# Reading a nanobody interface on a DUF5615 domain-containing protein

## The surface being covered

The target is a DUF5615 domain-containing protein from Gammaproteobacteria, and the binder is a nanobody (VHH). Everything said here about structure and binding is computed; nothing has been measured. Residues are numbered sequentially along each chain shown, not by an antibody scheme.

Target sequence: MRILLDENLPRKLKQAFPGHLVTTVGEMVWAGKKNGELLKLAEEVFEVLVTVDKSIQYQQNFTNRQLILVTLIVAHNQISYLLPLIPRVLKELQVAIPGQVINVGSP

Starting binder sequence: DVQLVESGGGVVQPGGSLRLSCVASGYSLSYMIIGWYRQAPGKEREKVAHIFHLDITVYADSAKGRFTISRDESKNTVYLQMNSLRPEDTAAYYCRALGFDTVKYYWGQGTLVTVSS

The two are predicted to dock like this:
């Protein structure tokens, strides 16, 4: 799948998604876009947006978008806290459908 | 400010090839998502292929394996190479851009492709 990593995620996280095309918001030159603008650009190109911003799913409607939202729920936005979540993310993506909102991490 | 001009349409036999061109002006291709749509008579406009930053390409299922999208940044031009054409590929083909800065859609006027014996 084509996966977009939000600008707040560590770049090293790209390597945790074997078999997927992973790109960052910075690589696309989309840093600083408001969430609505980012989603409009992202759904044209990517199938999945991965973020630590828990507010996106409440601010934006995914029902009619061609984009899957994955929110990583962590105590700290650091690679050591994010990496353990990625195996579960990969499993969820195997059955995910466009417009689905998925939260992964600490309850 | 962004203008798109398509060319290269025409009439071809089934199994034939055409190459469409879309020349952009007003903005660099490097900062746009740009691609091709088509509309057959009586049908809705549908995506065909897109190309964007880092030369990442996306194809509709109907285009995979037959059509190739490419770009030439020196000419600010996007191409659609269409091979193994079928009668169902008959449509008006439109170039569309989505600018990174403006987050606005820009359309060309279209070029007609007819595949018939």
């Amino acid at each position: 799948m084509r996966i977009l990593l939000d600008e707040n995620l560590p770049r090293k996280l790209k390597q945790a998604f074997p078999g997927h095309l992973v790109t960052t918001v910075g690589e696309m030159v989309w840093a600083g876009k408001k969430n609505g603008e980012l989603l409009k650009l992202a759904e044209e190109v990517f199938e999945v947006l991965v973020t630590v911003d828990k507010s996106i799913q409440y601010q934006q409607n995914f029902t009619n978008r061609q984009l899957i939202l994955v929110t990583l729920i962590v105590a700290h936005n650091q690679i050591s806290y994010l990496l353990p979540l990625i195996p579960r993310v990969l499993k969820e993506l195997q059955v995910a459908i466009p417009g689905q909102v998925i939260n992964v991490g600490s309850p | 400010d962004v203008q798109l001009v398509e060319s290269g349409g025409g009439v071809v036999q089934p199994g034939g090839s055409l190459r469409l061109s879309c020349v952009a002006s007003g903005y660099s291709l490097s900062y746009m998502i740009i691609g091709w749509y088509r509309q057959a008579p009586g049908k809705e406009r549908e995506k065909v292929a897109h190309i964007f930053h880092l030369d990442i390409t996306v194809y509709a299922d109907s285009a995979k394996g037959r059509f190739t999208i490419s770009r030439d940044e020196s000419k600010n031009t996007v191409y659609l190479q269409m091979n193994s054409l079928r009668p169902e590929d008959t449509a008006a083909y439109y170039c569309r851009a989505l600018g990174f800065d403006t987050v606005k859609y820009y359309w060309g006027q279209g070029t007609l492709v007819t595949v018939s014996s």

The covered surface combines greasy and charged patches. Helical residues Met28, Leu41 and Val45 offer hydrophobic surface, joined by Leu21 from a strand and by Val29, Trp30 and Phe46 from loops. Around them lie charges: Glu27, Glu37, Lys40 and Glu44 on helices, Lys33 in a loop and Arg2 on a strand.

In the starting model, the binder's CDR1 and CDR2 lean mostly on the greasy part, through Ile33, Phe52, His53, Ile56 and Val58. CDR3 runs along the charged helix: Arg96 forms a salt bridge with Glu44, while Leu98, Phe100, Val103 and Tyr105 fill in around it. Each trial below is compared with the running best, which at first is this starting design.

## CDR2 and CDR3 along the helix

Is predicted binding impaired by F52A/G99N? The binder's Phe52, in CDR2, packs against the target's Met28 and Val45; Gly99, in CDR3, only grazes Leu41. Not at all: binding is predicted to be greatly enhanced, and both substitutions are carried forward. Ala52 keeps Val45 but gives up Met28, and Asn99 has no lasting contact. Meanwhile Ile33 gains Leu41, and Ile56 gains Met28 and Val45. Perhaps the smaller alanine leaves room for these isoleucines, though the trial doesn't separate the two substitutions.

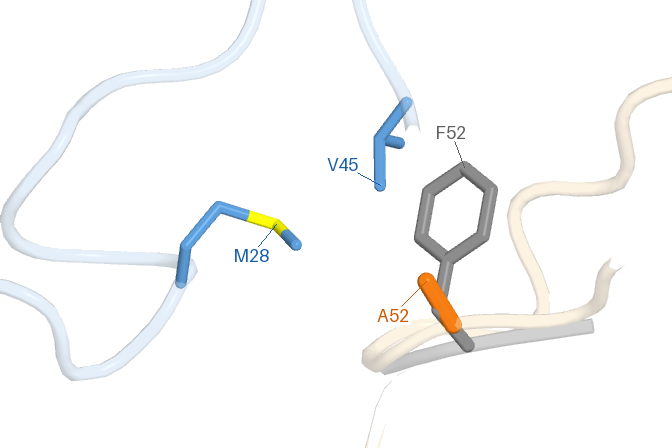
F52A in close-up, with the old side chain gray, the new one orange and the target's Met28 and Val45 blue. The close-ups each come from a single predicted structure, whose polar contacts are dashed; the text follows the consensus of the predictions, so the two can differ.

Is L54P/L98F harmful or helpful to the modelled complex? Leu54, in CDR2, packs on the target's Glu27, and Leu98, in CDR3, on Leu41. Harmful, by a large margin in the prediction, so the running best stands. The model no longer places the binder reliably, so there are no new contacts to read. Proline may restrain the CDR2 backbone and phenylalanine is bulkier than leucine, but the two effects can't be told apart.

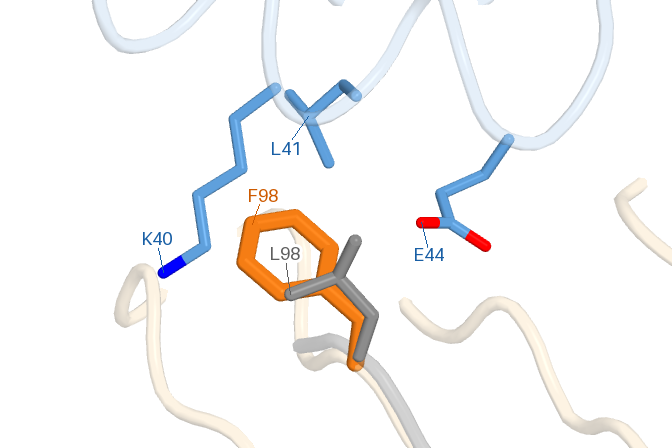
L98F laid onto the earlier design's pose, near the target's Lys40, Leu41 and Glu44.

Is the I56N/V103R/Y105M variant worth synthesizing if the goal is a design predicted to bind more tightly? Ile56 packs on the target's Met28, Val45 and Phe46. Val103 packs on Glu37, Lys40 and Leu41, and its backbone hydrogen-bonds to Lys40. Tyr105 packs on Lys40 and hydrogen-bonds to Glu44. No, it is predicted to bind far worse, and nothing is carried forward. No dependable placement remains. A likely contributor is polarity: asparagine replaces a greasy side chain, and Arg103 brings positive charge close to Lys40.

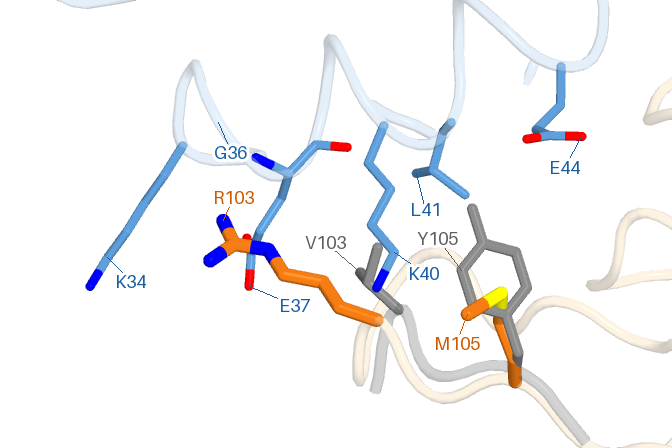
V103R and Y105M laid onto the earlier design's pose, with the target's Lys34, Gly36, Glu37, Lys40, Leu41 and Glu44.

Is predicted binding impaired by L54F/R96L/L98I? Leu54 touches the target's Glu27, Arg96 holds its salt bridge to Glu44, and Leu98 packs on Leu41. Yes, severely impaired, and the running best is kept. The model finds no trustworthy arrangement. Leu96 can't form a salt bridge, which plausibly hurts beside Glu44, but the other two substitutions may share the blame.

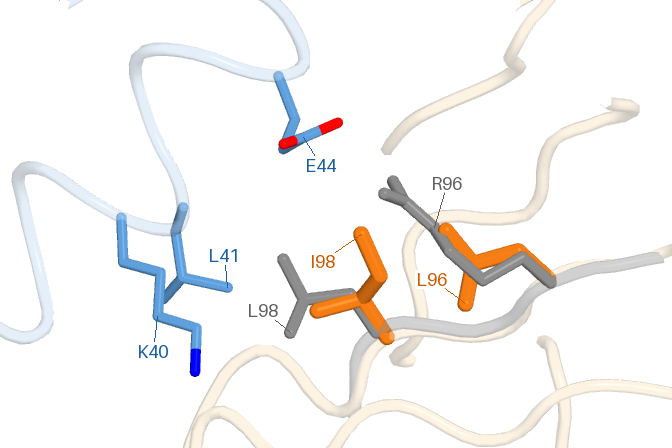
R96L and L98I laid onto the earlier design's pose, with the target's Lys40, Leu41 and Glu44.

Is T57D/Y105H harmful or helpful to the modelled complex? Thr57, in CDR2, only brushes the target's Arg2, while Tyr105 packs on Lys40 and hydrogen-bonds to Glu44. Harmful, and strongly so in the prediction; neither substitution is kept. Asp57 gains a backbone hydrogen bond to Arg2, and the side chain of the binder's His50 gains one to the backbone of Glu44. But His105 has no lasting contact, Ile33 loses Leu41 and Ile56 loses Phe46. The new polar contacts apparently don't repay the lost packing.

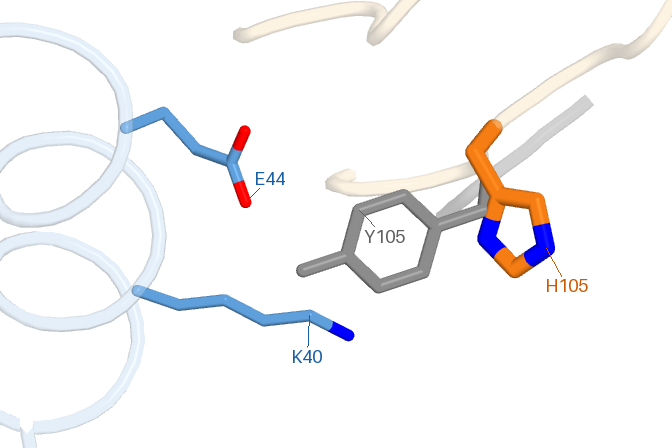
Y105H in close-up, with the target's Lys40 and Glu44.

Is the R96K/L98Y variant worth synthesizing if stronger predicted binding is the goal? Arg96 pairs with the target's Glu44, and Leu98 packs on Leu41. No, predicted binding is far worse, and the running best doesn't change. The binder's position becomes uncertain. Lysine keeps the positive charge, so charge at 96 is not sufficient in this pairing; whether the lysine or the larger, more polar Tyr98 does the damage is left open.

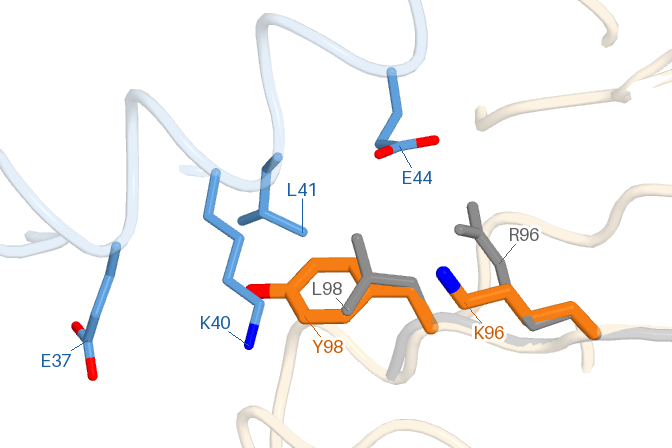
R96K and L98Y laid onto the earlier design's pose, with the target's Glu37, Lys40, Leu41 and Glu44.

## CDR1 and CDR2 around Met28

Is predicted binding impaired by I34M/H53P? Ile34, in CDR1, has no lasting contact with the target; His53, in CDR2, packs on Met28 and Val29. No, it is predicted to be enhanced, and both substitutions join the running best. Met34 still makes no contact and Pro53 only skims Met28. Tyr31 loses Val29 and Ile56 loses Val45, yet His50 now packs on Glu44 and hydrogen-bonds to both its side chain and its backbone. That polar match to an acidic residue may outweigh the losses.

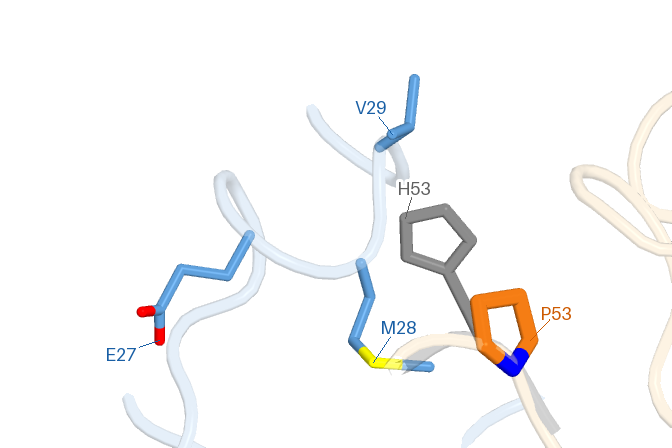
H53P in close-up, with the target's Glu27, Met28 and Val29.

Is L29I/I56L/N99L harmful or helpful to the modelled complex? Leu29, in CDR1, doesn't touch the target, Ile56 packs on Met28 and Phe46, and Asn99 grazes Leu41. Helpful, according to the prediction, and all three substitutions are carried forward. Leu56 covers Val45 as well as Met28 and Phe46, while Leu99 still only grazes Leu41. Tyr31 regains Val29, and the backbone of Asp101 hydrogen-bonds to Lys33. In exchange, Phe100 loses Leu41 and Tyr105 its hydrogen bond to Glu44. Fuller greasy coverage by Leu56 is a reasonable explanation, not an isolated one.

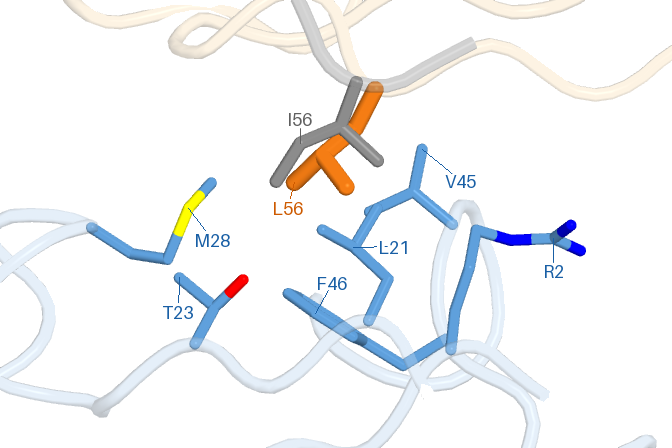
I56L in close-up, with the target's Arg2, Leu21, Thr23, Met28, Val45 and Phe46.

Is the P53G/L56M/K104E variant worth synthesizing in pursuit of better predicted binding? Pro53 skims the target's Met28, Leu56 packs on Met28, Val45 and Phe46, and Lys104, in CDR3, touches nothing. Probably not: predicted binding is worse, and the running best remains. Met56 trades Val45 for Arg2, Gly53 still skims Met28, and Glu104 stays clear of the target. Tyr31 loses Val29 and Ile33 loses Val45. The thinner hydrophobic contact fits the result, though no single substitution can be blamed.

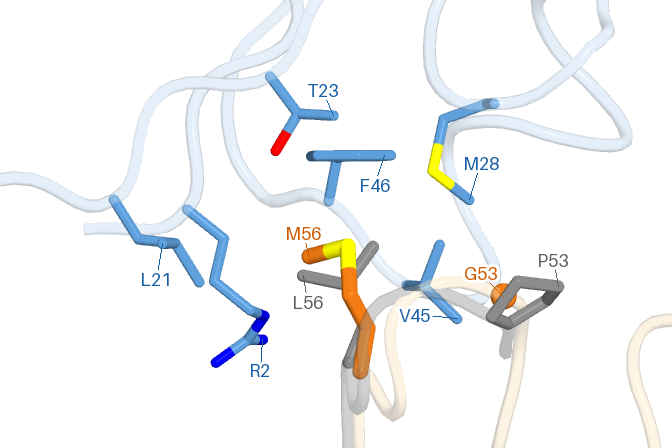
P53G and L56M in close-up, with the target's Arg2, Leu21, Thr23, Met28, Val45 and Phe46.

Is predicted binding impaired by P53F/L56E? The old residues are the same pair: Pro53 beside Met28, and Leu56 on Met28, Val45 and Phe46. Yes, heavily impaired, and both substitutions are dropped. The modelled placement is lost. A negative charge among three greasy target residues is a probable cost, with the bulk of Phe53 a possible second one.

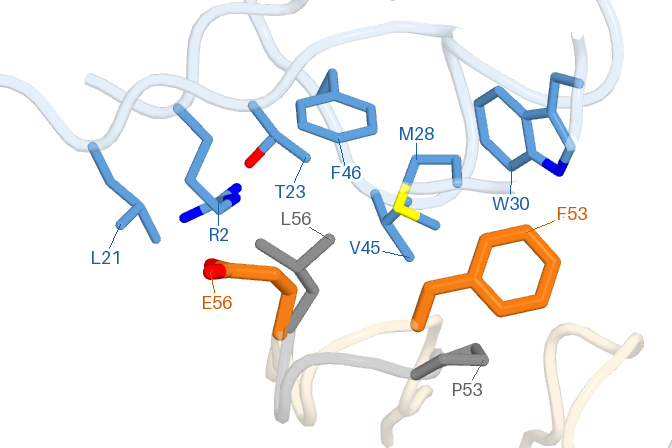
P53F and L56E laid onto the earlier design's pose, with the target's Arg2, Leu21, Thr23, Met28, Trp30, Val45 and Phe46.

## The loop at Trp30 and Lys33

Is L56R/F100W/D101N harmful or helpful to the modelled complex? Leu56 sits on the target's Met28, Val45 and Phe46. Phe100 packs on Met28 and Trp30, and its backbone hydrogen-bonds to Lys33, as does that of Asp101. Harmful, with a large predicted loss, so the running best holds. The model gives no settled contacts. Arg56 puts charge on a greasy patch, which may be enough, but the trial can't clear Trp100 or Asn101.

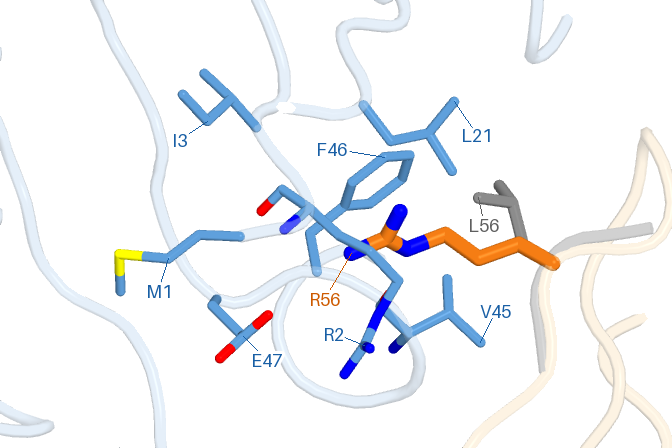
L56R laid onto the earlier design's pose, with the target's Met1, Arg2, Ile3, Leu21, Val45, Phe46 and Glu47.

Is the I33R/F100Y variant worth synthesizing if the aim is a tighter complex by prediction? Ile33, in CDR1, packs among the target's Trp30, Leu41, Glu44 and Val45; Phe100 packs on Met28 and Trp30, with its backbone hydrogen-bonded to Lys33. No, it is predicted to bind much worse, and neither substitution is adopted. The binder's position can't be trusted. Arg33 might attract Glu44, but it also places a long, charged side chain among hydrophobic neighbors, a plausible reason for the loss.

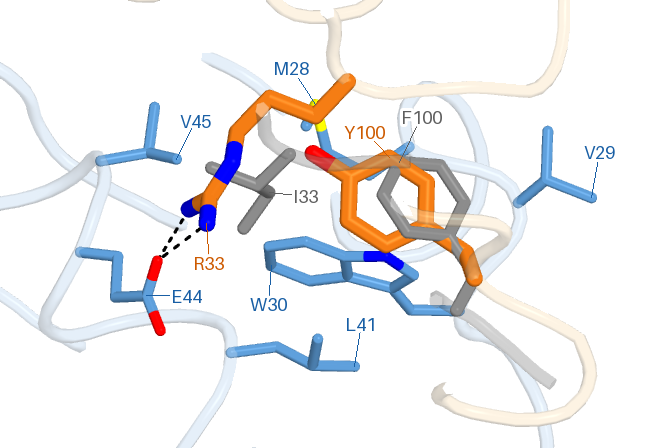
I33R and F100Y in close-up, with the target's Met28, Val29, Trp30, Leu41, Glu44 and Val45.

## Glu27, Glu44 and the greasy patch between

Is predicted binding impaired by P53S/L54V/R96I? Pro53 skims the target's Met28, Leu54 packs on Glu27, and Arg96 holds Glu44. Yes, badly impaired, and the running best is unchanged. No reliable pose emerges. Ile96 can't form the salt bridge, the clearest chemical loss here, though it arrives with two other substitutions.

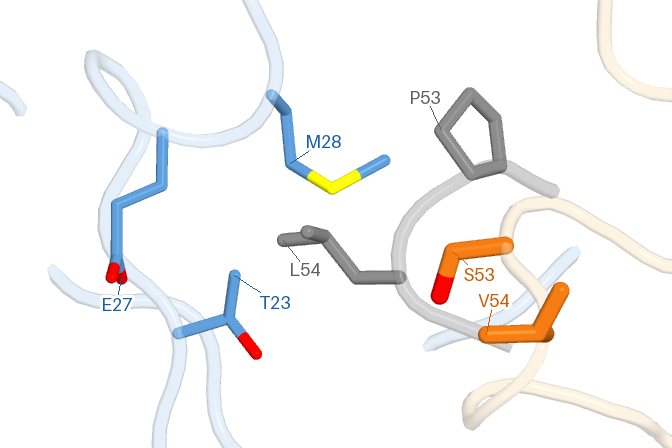
P53S and L54V laid onto the earlier design's pose, with the target's Thr23, Glu27 and Met28.

Is A52Y/V58P harmful or helpful to the modelled complex? Ala52 and Val58, both in CDR2, each pack on the target's Val45. Harmful, and predicted to be so by a wide margin; both are discarded. Their contacts can't be read with confidence. Tyr52 restores bulk where a small side chain has been carried forward, so crowding is possible, but Pro58 could equally disturb the loop.

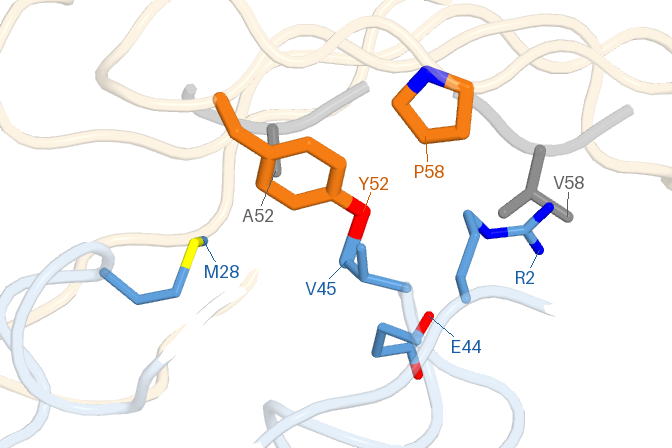
A52Y and V58P in close-up, with the target's Arg2, Met28, Glu44 and Val45.

Is the R96E/L98V variant worth synthesizing if the goal is to improve predicted binding? Arg96 pairs with the target's Glu44, and Leu98 packs on Leu41 and Glu44. No, the predicted binding is far weaker, and the running best stays in place. The pose dissolves. Glu96 would set negative against negative at Glu44, a likely source of repulsion, while the smaller Val98 may also cost packing.

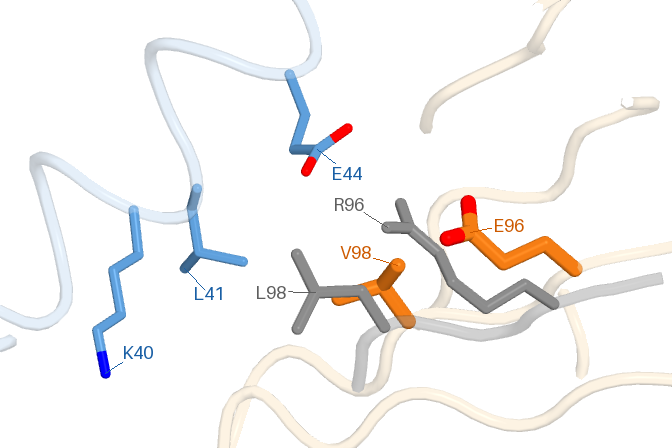
R96E and L98V in close-up, with the target's Lys40, Leu41 and Glu44.

Is predicted binding impaired by L98D/L99W? Leu98 packs on the target's Leu41 and Glu44, and Leu99 grazes Leu41. Yes, very much so, and neither substitution is kept. No firm contacts survive. Asp98 is ill suited to greasy Leu41 and would be repelled by Glu44, though the large Trp99 may contribute.

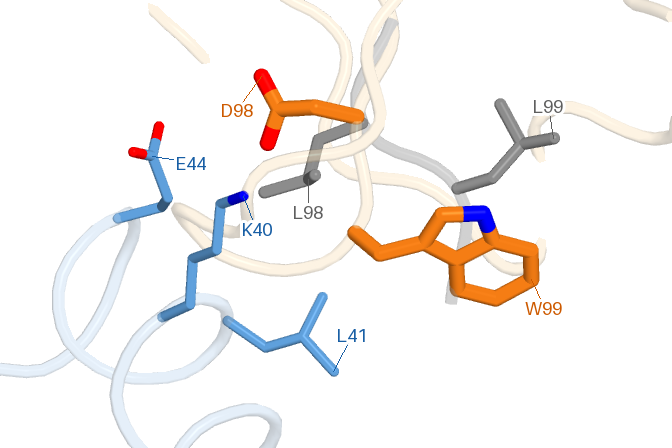
L98D and L99W laid onto the earlier design's pose, with the target's Lys40, Leu41 and Glu44.

## The Lys40 edge and the CDR2 tip

Is L99F/Y105W harmful or helpful to the modelled complex? Leu99 grazes the target's Leu41, and Tyr105 packs on Lys40. Harmful, the prediction says, though the loss is not among the largest; the running best stands. Phe99 has no lasting contact, and Trp105 only skims Lys40 and Glu44. Phe100 gains Leu41, but Leu56 loses Val45 and Leu98 loses Glu44. Larger aromatic rings seem to add bulk here without adding packing.

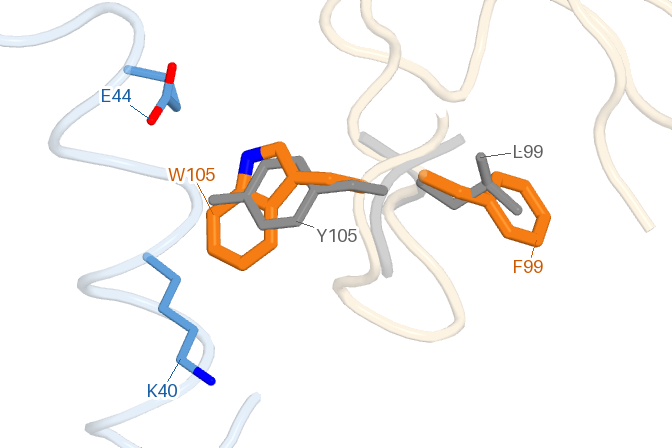
L99F and Y105W in close-up, with the target's Lys40 and Glu44.

Is the L54F/L56Y/D101P variant worth synthesizing if one wants stronger binding than the running best is predicted to have? Leu54 packs on the target's Glu27, Leu56 on Met28, Val45 and Phe46, and the backbone of Asp101 hydrogen-bonds to Lys33. No, it is predicted to bind far worse, and none of it is kept. The placement is no longer dependable. Proline lacks the backbone N–H of other residues, and two aromatic rings enlarge CDR2, but the trial doesn't rank these causes.

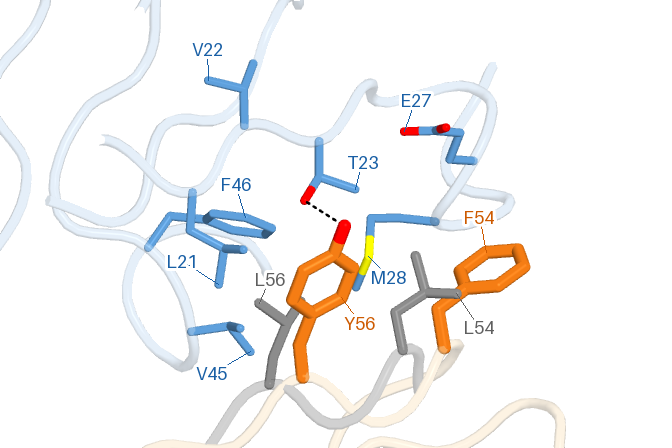
L54F and L56Y in close-up, with the target's Leu21, Val22, Thr23, Glu27, Met28, Val45 and Phe46.

The overall best is therefore the design carrying F52A/G99N, then I34M/H53P, then L29I/I56L/N99L, so position 99 ends as leucine. It is predicted to bind far better than the start, with a confidently modelled interface.

Final binder sequence: DVQLVESGGGVVQPGGSLRLSCVASGYSISYMIMGWYRQAPGKEREKVAHIAPLDLTVYADSAKGRFTISRDESKNTVYLQMNSLRPEDTAAYYCRALLFDTVKYYWGQGTLVTVSS

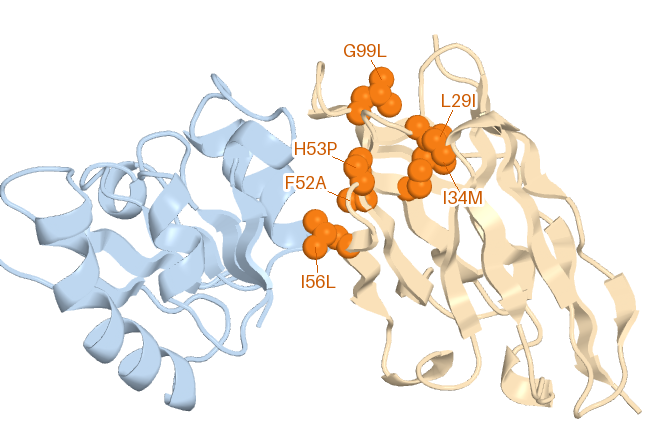
The whole final complex, with the target pale blue, the binder pale orange and the side chains that differ from the start shown as orange spheres.

## What this target wants from a binder

The predictions favor a greasy CDR1 and CDR2 surface over the target's Met28, Val45 and Phe46. Position 56 needs a medium-sized hydrophobic side chain: leucine is the best found, while variants with methionine, tyrosine, asparagine or either charge all fare worse, always alongside other substitutions. Ile33 belongs to the same patch. Position 52 seems to prefer something small, and proline is favored at 53 although it touches little.

Against Glu44, the predictions favor keeping Arg96, with His50 adding polar contacts. Every replacement tried at 96 loses heavily, even lysine, but never alone. Leu98 likewise outlasts larger, smaller and charged alternatives, always in combination.

Farther along CDR3, it seems wise to keep Phe100 against Trp30, Val103 beside Lys40 and Leu41, and Tyr105 on Lys40. Tyr105's hydrogen bond to Glu44 looks dispensable, since the best design lacks it. The backbone bonds to Lys33 and Lys40 are worth protecting too.

What to avoid is charge on the greasy patch, negative charge facing Glu44, and extra bulk in places that are already well packed. Since most trials change several residues together, these are leanings to test one substitution at a time.